# Side-chain changes in a nanobody designed against an HTH crp-type protein

The target is an HTH crp-type domain-containing protein from an unclassified Tenacibaculum, possibly a single domain of it.

Target sequence: MDKRLFEYLKLYTQKKNTNVIKLSHNELSKEIGTTREVISKILKQFELSGIVKLQFKQIELCKTDAYLE

Starting nanobody, numbered sequentially along the chain: QVQLQESGGGLVQAGGSLRLSCAASGNISNIKAYGWYRQAPGKEREFVAGILGGLTFYADSVKGRFTISRDNAKNTVYLQMNSLKPEDTAVYYCAALDAKTGEAYWGQGTQVTVSS

Predicted complex (target, then binder):
Amino acid sequence: MDKRLFEYLKLYTQKKNTNVIKLSHNELSKEIGTTREVISKILKQFELSGIVKLQFKQIELCKTDAYLE
Amino acid sequence: QVQLQESGGGLVQAGGSLRLSCAASGNISNIKAYGWYRQAPGKEREFVAGILGGLTFYADSVKGRFTISRDNAKNTVYLQMNSLKPEDTAVYYCAALDAKTGEAYWGQGTQVTVSS
Repeated sequence: MDKRLFEYLKLYTQKKNTNVIKLSHNELSKEIGTTREVISKILKQFELSGIVKLQFKQIELCKTDAYLE
Repeated sequence: QVQLQESGGGLVQAGGSLRLSCAASGNISNIKAYGWYRQAPGKEREFVAGILGGLTFYADSVKGRFTISRDNAKNTVYLQMNSLKPEDTAVYYCAALDAKTGEAYWGQGTQVTVSS
């Protein structure tokens, strides 16, 4: 689920030519095929790990490159 | 409840190295994400490095100089800081997120001071 959401956010930013995702957690849950609660928890993990910044009514994708441990 | 204890901070000359440790204890079975943050006096806390699902992430200002790693047997996350600069001077905080509840936990911080 984490990887699917990350790839969706990357694709979104590429298609829209922006690093800002203006989708609600509920809208993302429909796109991914899960619950809003699951999306919210994954996004908090991404925020802690620096992948995103969670902002008022939007999500900023901060990191598109990941490094193997 | 999760407890995080940072250690390894101190005073170091520019160009030097330090390794910070963050020991996690308590109900840690659902902790999947860890991060290092820092806060300099008069500034907002900023992201430094994160680890999630076998992947690591870095702030642009520390890429190539800092490495986050994890030892699951010791429930400890590390931040190896090389080529330190005076602008790296800050209190460094370890953070963890419970993947099931969404609750964030923070350590009390460890001071890193880099002299010129």

Nothing was measured in the laboratory; every structure and outcome here is a computed prediction.

Round 1. Each change was made in the template, the best design up to that point, and judged against it. A104T replaced a CDR3 alanine that had no consistent contact with the target. This change in the binder was expected to leave affinity about the same. Thr104 just reached the target's Leu48, probably too lightly to matter. The starting design remained the template.

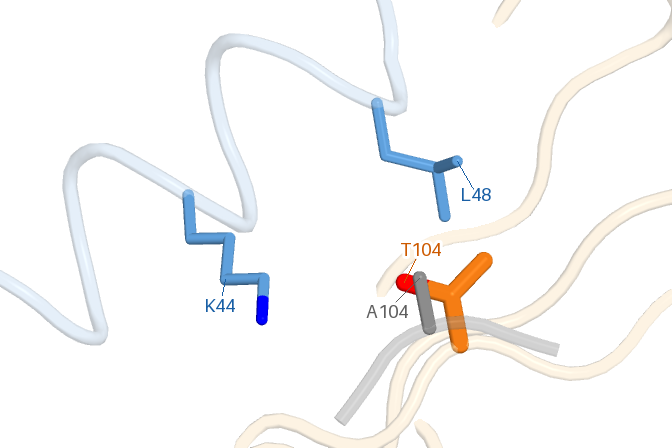
A104T beside target Lys44 and Leu48, with the old side chain in gray, the new one in orange and target residues in blue. Dashes in these pictures mark polar contacts in a single prediction; some don't hold up in repeat predictions, and the text doesn't count them.

Round 2. K32T+L52Q altered Lys32 in CDR1, which formed a salt bridge with target Asp2, and Leu52 in CDR2, which lay against target Gln45 and Phe46. The pair was expected to weaken the complex greatly and was dropped. The variant could not be placed reliably on the target. Putting a polar amide against a phenylalanine may have been costly, but that effect could not be separated from the loss of the lysine.

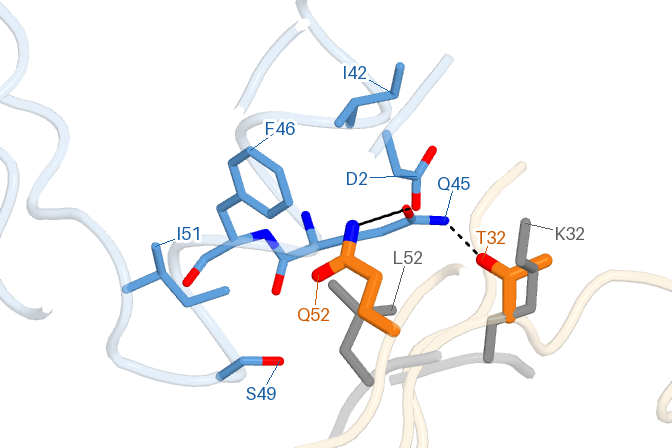
L52Q and K32T, with target Asp2, Gln45, Phe46 and Ile51 among the residues drawn.

Round 3. T56E changed a CDR2 threonine that hydrogen-bonded to the backbone of target Tyr67 and rested against Glu69. Once it was introduced, the nanobody was predicted to bind neither more tightly nor more weakly. Glu56 kept no lasting contact, and the binder's Phe57 shifted from target Ala66 to Gly50. The threonine's bonds to the target's C-terminal tail were apparently dispensable. The template stayed as it was.

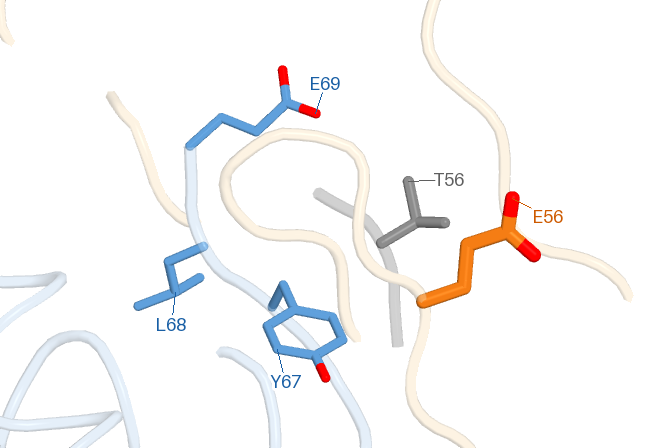
T56E with target Tyr67, Leu68 and Glu69.

Round 4. G54Y+A99E replaced Gly54 in CDR2, whose backbone hydrogen-bonded to target Glu69, and Ala99 in CDR3, which grazed target Lys41 and Gln45. The computed effect on binding was strongly unfavorable, and both changes were discarded. No dependable arrangement of the complex emerged. Glycine allows backbone angles that tyrosine adopts poorly, so CDR2 may have been distorted, although the new glutamate could also have been responsible.

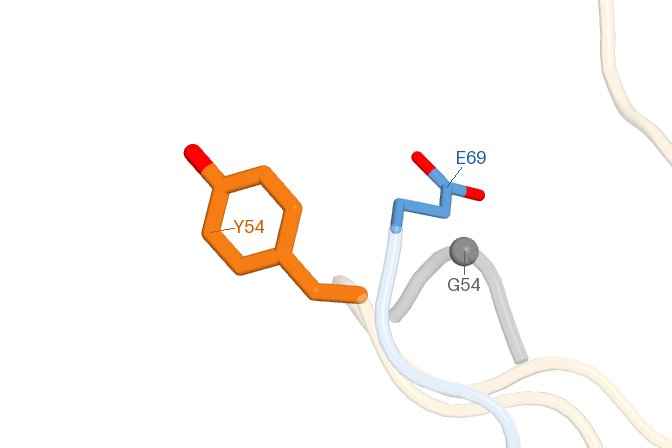
G54Y with target Glu69.

Round 5. K32N+F57N removed the lysine paired with target Asp2 and a CDR2 phenylalanine that lay against target Ile51 and Ala66. These changes were expected to raise affinity greatly, and the variant became the template. Asn32 only brushed target Gln45. Asn57 hydrogen-bonded to the backbone of target Ser49 and fitted against Gly50 and Ile51. Nearby, the binder's Leu52 gained contact with target Ile51, and its Leu55 with Phe6 and Ile51. A small amide may have suited the exposed backbone while letting both leucines settle onto nonpolar surface, though neither change was tested alone.

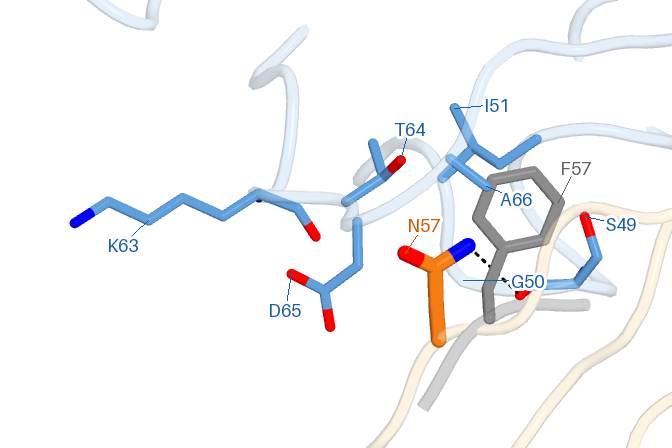
F57N with target Ser49, Gly50, Ile51 and Lys63 through Ala66.

Round 6. L52T shortened the leucine that now touched target Gln45, Phe46, Ile51 and Leu68. It was expected to weaken the complex and was not kept. Thr52 hydrogen-bonded to Gln45 and touched Phe46 and Ser49, but reached neither Ile51 nor Leu68. The binder's Asn32 and Gly54 also gained hydrogen bonds and its Leu55 met target Phe46, while Asn57 lost contact with target Gly50. The added bonds apparently did not repay the loss of a larger side chain covering this mostly hydrophobic patch.

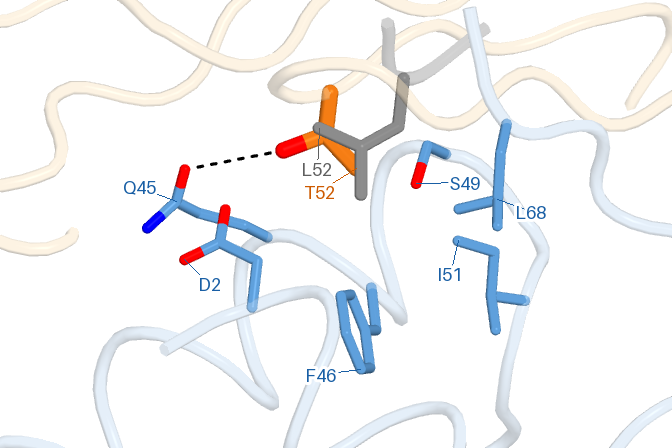
L52T with target Asp2, Gln45, Phe46, Ser49, Ile51 and Leu68.

Round 7. A99S added a hydroxyl to the alanine that skimmed target Lys41 and Gln45. With it, the nanobody was predicted to bind about as tightly as before. Ser99 made the same faint contacts, suggesting that the hydroxyl had found no useful partner. The template retained alanine.

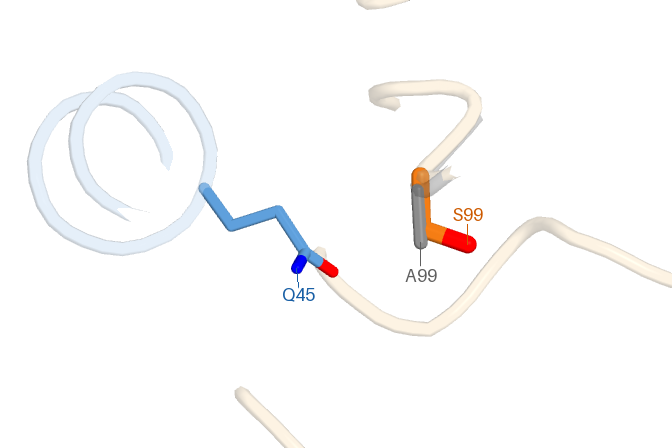
A99S with target Gln45.

Round 8. N57M+A99D+K100I+T101E replaced the asparagine bonded to the backbone of target Ser49, along with three CDR3 residues near target Lys41. Of these, Lys100 bonded to Lys41 through its backbone, while Ala99 and Thr101 touched it lightly. The predicted effect on binding was strongly unfavorable, and the set was dropped. Met57 lay against target Ile51, Cys62 and Ala66 without the hydrogen bond, and the binder's Leu52 lost target Ile51. Ile100 no longer bonded to Lys41, and neither new acid formed a salt bridge with it. Disruption of either loop could have accounted for the result.

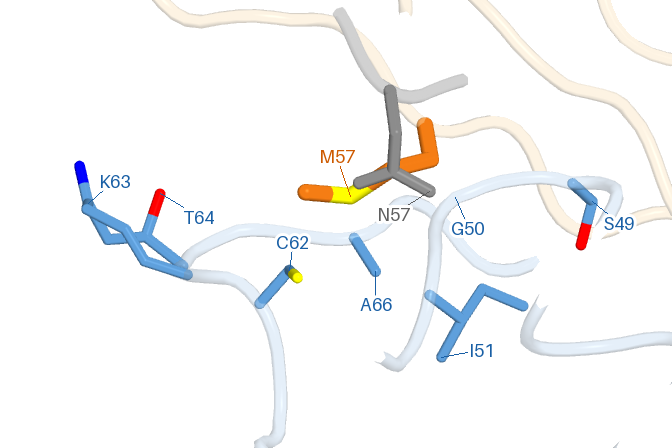
N57M with target residues including Ser49, Ile51, Cys62 and Ala66.

Round 9. K100V exchanged the CDR3 lysine whose backbone bonded to target Lys41 for a short, branched residue. It was expected to leave affinity essentially intact. Val100 preserved the hydrogen bond, which probably explained why the lysine side chain was not missed. The template was unchanged.

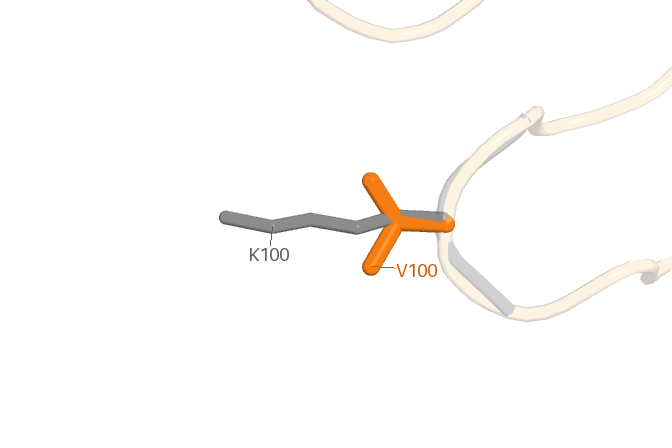
K100V, with no target residue close enough to be drawn.

Round 10. N57H put an imidazole ring in place of the amide that bonded to target Ser49 and nestled against Gly50 and Ile51. The change was expected to weaken the complex and was set aside. His57 bonded instead to the backbone of target Gly50 and leaned toward Cys62 and Lys63, leaving Ile51. The site therefore seemed to favor the size and geometry of asparagine, since another hydrogen-bonding side chain was not enough.

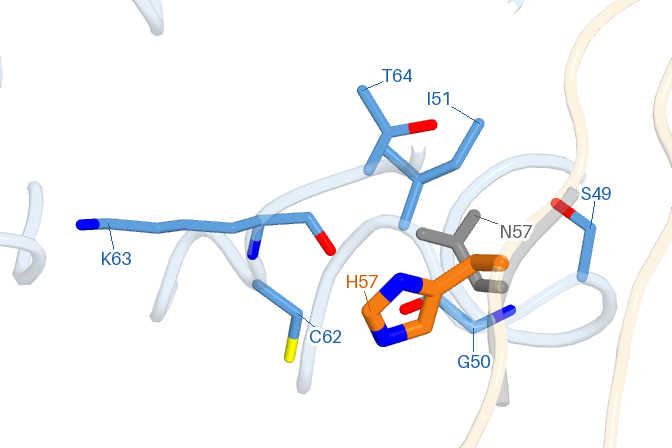
N57H with target Ser49 through Ile51 and Cys62 through Thr64.

Round 11. A99R placed a long, positive side chain where alanine made only glancing contact with target Lys41 and Gln45. Once it was introduced, the nanobody was predicted to be neither a tighter nor a weaker binder, and the template was retained. Arg99 nevertheless formed a salt bridge with target Asp2 and lay along Gln45. The contacts did not explain the lack of gain, although exposed ion pairs often contribute little because they compete with water.

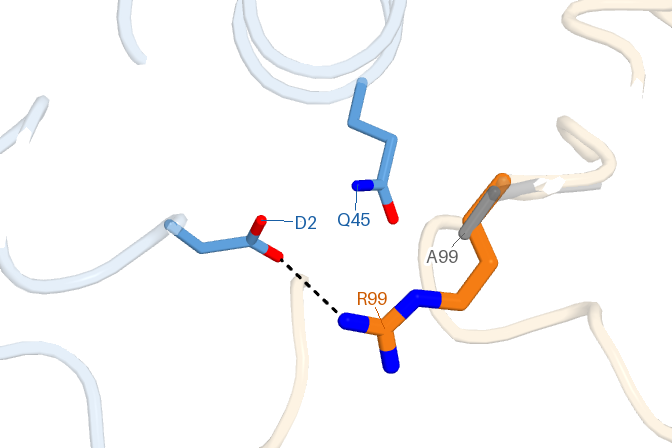
A99R with target Asp2 and Gln45.

Round 12. Y34L+G50L+L52I+K100Q touched all three binding loops. Tyr34 had grazed target Leu48 and Ser49, and the binder's Gly50 had grazed Ser49. Leu52 had covered the patch around target Phe46, and Lys100 had bonded to target Lys41. The computed effect on binding was strongly unfavorable, and none of the changes was kept. The variant had no trustworthy modelled position on the target. A leucine replacing glycine so near Ser49 may have crowded the interface, but the other three changes left the cause uncertain.

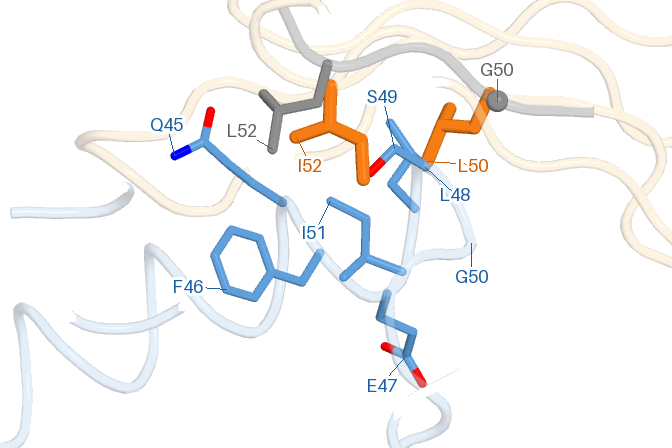
L52I and G50L laid onto the earlier design's pose, with target Gln45 through Ile51.

Round 13. L52Y put an aromatic ring in place of the leucine that contacted target Gln45, Phe46, Ile51 and Leu68. This change in the binder was expected to raise affinity, and it entered the template. Tyr52 lay against Gln45, Phe46 and Ile51 and extended to target Asp2, with which it formed a hydrogen bond. Tyrosine probably supplied both a broad face for the hydrophobic patch and a hydroxyl for its charged rim, whereas the threonine of round 6 had offered a hydroxyl with little bulk.

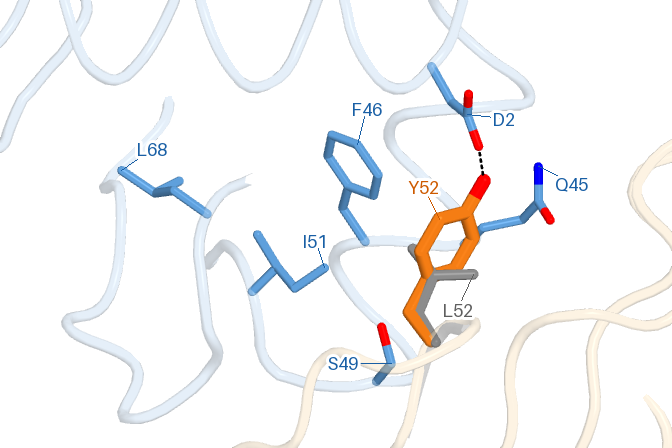
L52Y with target Asp2, Gln45, Phe46, Ser49, Ile51 and Leu68.

Round 14. G53R+L97V+A99S+A104T combined one change in CDR2 with three in CDR3. Gly53 and Ala104 had no regular target partner, Leu97 rested against target Lys44 and Gln45, and Ala99 brushed Lys41 and Gln45. The set was expected to strengthen the complex, and all four changes were carried forward. Arg53 formed a salt bridge with target Asp2 and a hydrogen bond to the backbone of Glu69. Val97 touched target Gln45 and Leu48, and the binder's Asn57 gained contact with target Lys63. Ser99 and Thr104 remained peripheral and had each been neutral in earlier templates, so the gain more likely came from Arg53, Val97 or both.

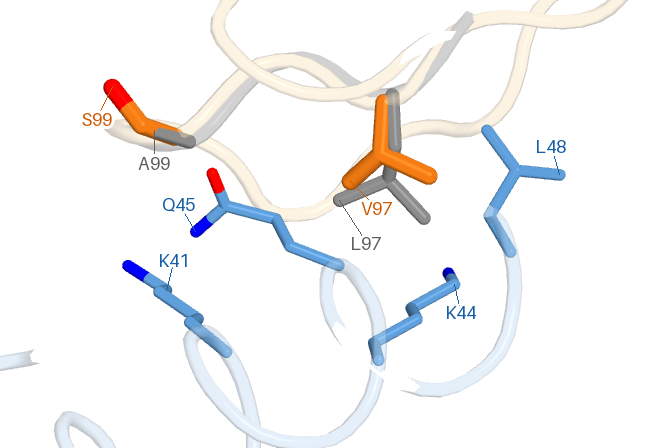
L97V and A99S with target Lys41, Lys44, Gln45 and Leu48.

Round 15. R53Y+T104L replaced the arginine linking target Asp2 and Glu69, and the threonine that lightly met target Lys44 and Leu48. With these changes the nanobody was predicted to become a weaker binder, so the template was kept. Tyr53 only brushed Asp2, while Leu104 made the same slight contacts as threonine. Loss of the arginine's charge and hydrogen bond was the likelier cause, although it was not tested separately.

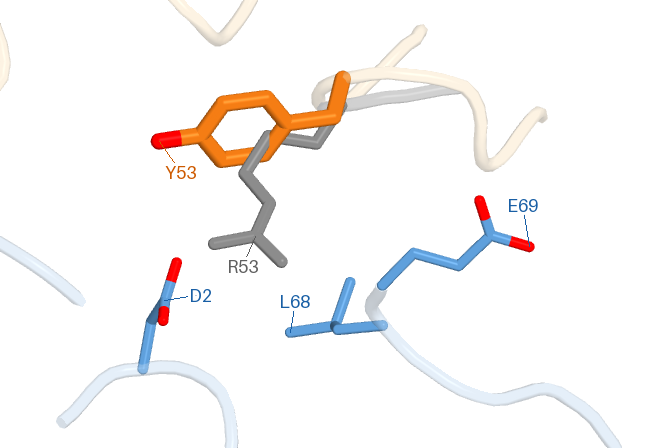
R53Y with target Asp2, Leu68 and Glu69.

Round 16. G35F+G50T+A95L+V97T altered four binder residues facing the end of a target helix. Gly35 and Gly50 had grazed target Leu48 and Ser49, respectively, while Ala95 lay against Leu48 and Val97 against Gln45 and Leu48. The predicted effect on binding was strongly unfavorable, and the variant was dropped. Phe35 pressed against Leu48, Thr50 and Tyr52 met Ser49, and Thr97 hydrogen-bonded to Gln45. However, Leu95 made no lasting contact, the binder's Ala33 lost Gln45, and framework Tyr37 lost both its packing and its hydrogen bond with Leu48. The added bulk probably displaced the helix from a recess lined by small residues.

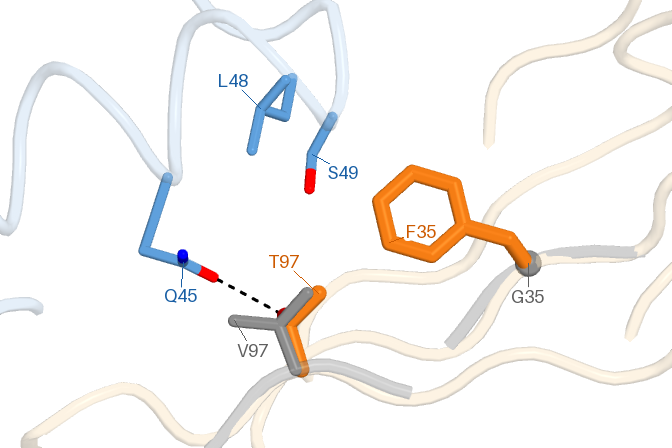
V97T and G35F with target Gln45, Leu48 and Ser49, the old binder laid onto the new pose.

Round 17. G50Q changed only the binder's Gly50, which lay just within reach of target Ser49. It was expected to lower affinity greatly and was not adopted. No reliable model of the complex was obtained. Glutamine probably had no room there, an inference consistent with the large predicted losses for the variants carrying leucine or threonine at this position.

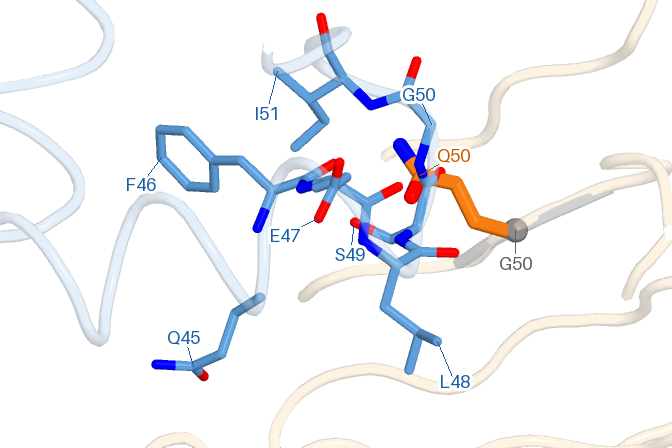
G50Q laid onto the earlier design's pose, with target Gln45 through Ile51.

The best design overall was the template from round 14, carrying K32N+L52Y+G53R+F57N+L97V+A99S+A104T. Its interface was modelled with confidence, and it was predicted to bind far better than the starting nanobody.

Final sequence: QVQLQESGGGLVQAGGSLRLSCAASGNISNINAYGWYRQAPGKEREFVAGIYRGLTNYADSVKGRFTISRDNAKNTVYLQMNSLKPEDTAVYYCAAVDSKTGETYWGQGTQVTVSS

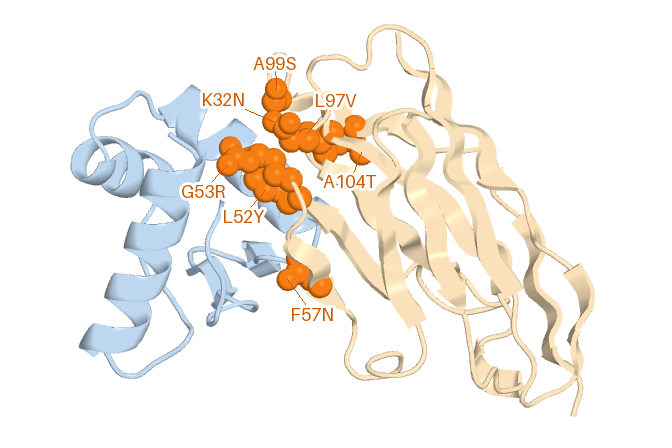
The final complex, with the target in pale blue, the binder in pale orange and the side chains that differ from the start as orange spheres.

Against this target, the predictions favored a close fit around its Gln45 through Ile51, with CDR2 supplying much of the contact. They favored tyrosine at binder position 52, covering target Phe46 and Ile51 while bonding to Asp2, and a compact asparagine at 57, bonding to the backbone of target Ser49. Arginine at 53, reaching target Asp2 and Glu69, was also favored, though only on the evidence of combined changes. Leu55, never varied, added nonpolar contact with target Phe6, Ile51, Ala66 and Leu68. The binder's Tyr37, Ala95 and Val97 surrounded target Leu48, and its Phe47 lay against target Ser49 and Gly50.

The predictions most clearly favored keeping glycine at binder position 50. They also argued against a small polar residue at 52 or histidine at 57 and, less directly, against added bulk at 35, 54 and 95. Positions 56, 99, 100 and 104 tolerated the single changes tried but gained nothing from them. An extra hydrogen bond or salt bridge was not enough in itself, and the favored designs paired their polar contacts with side chains sized to the target's surface.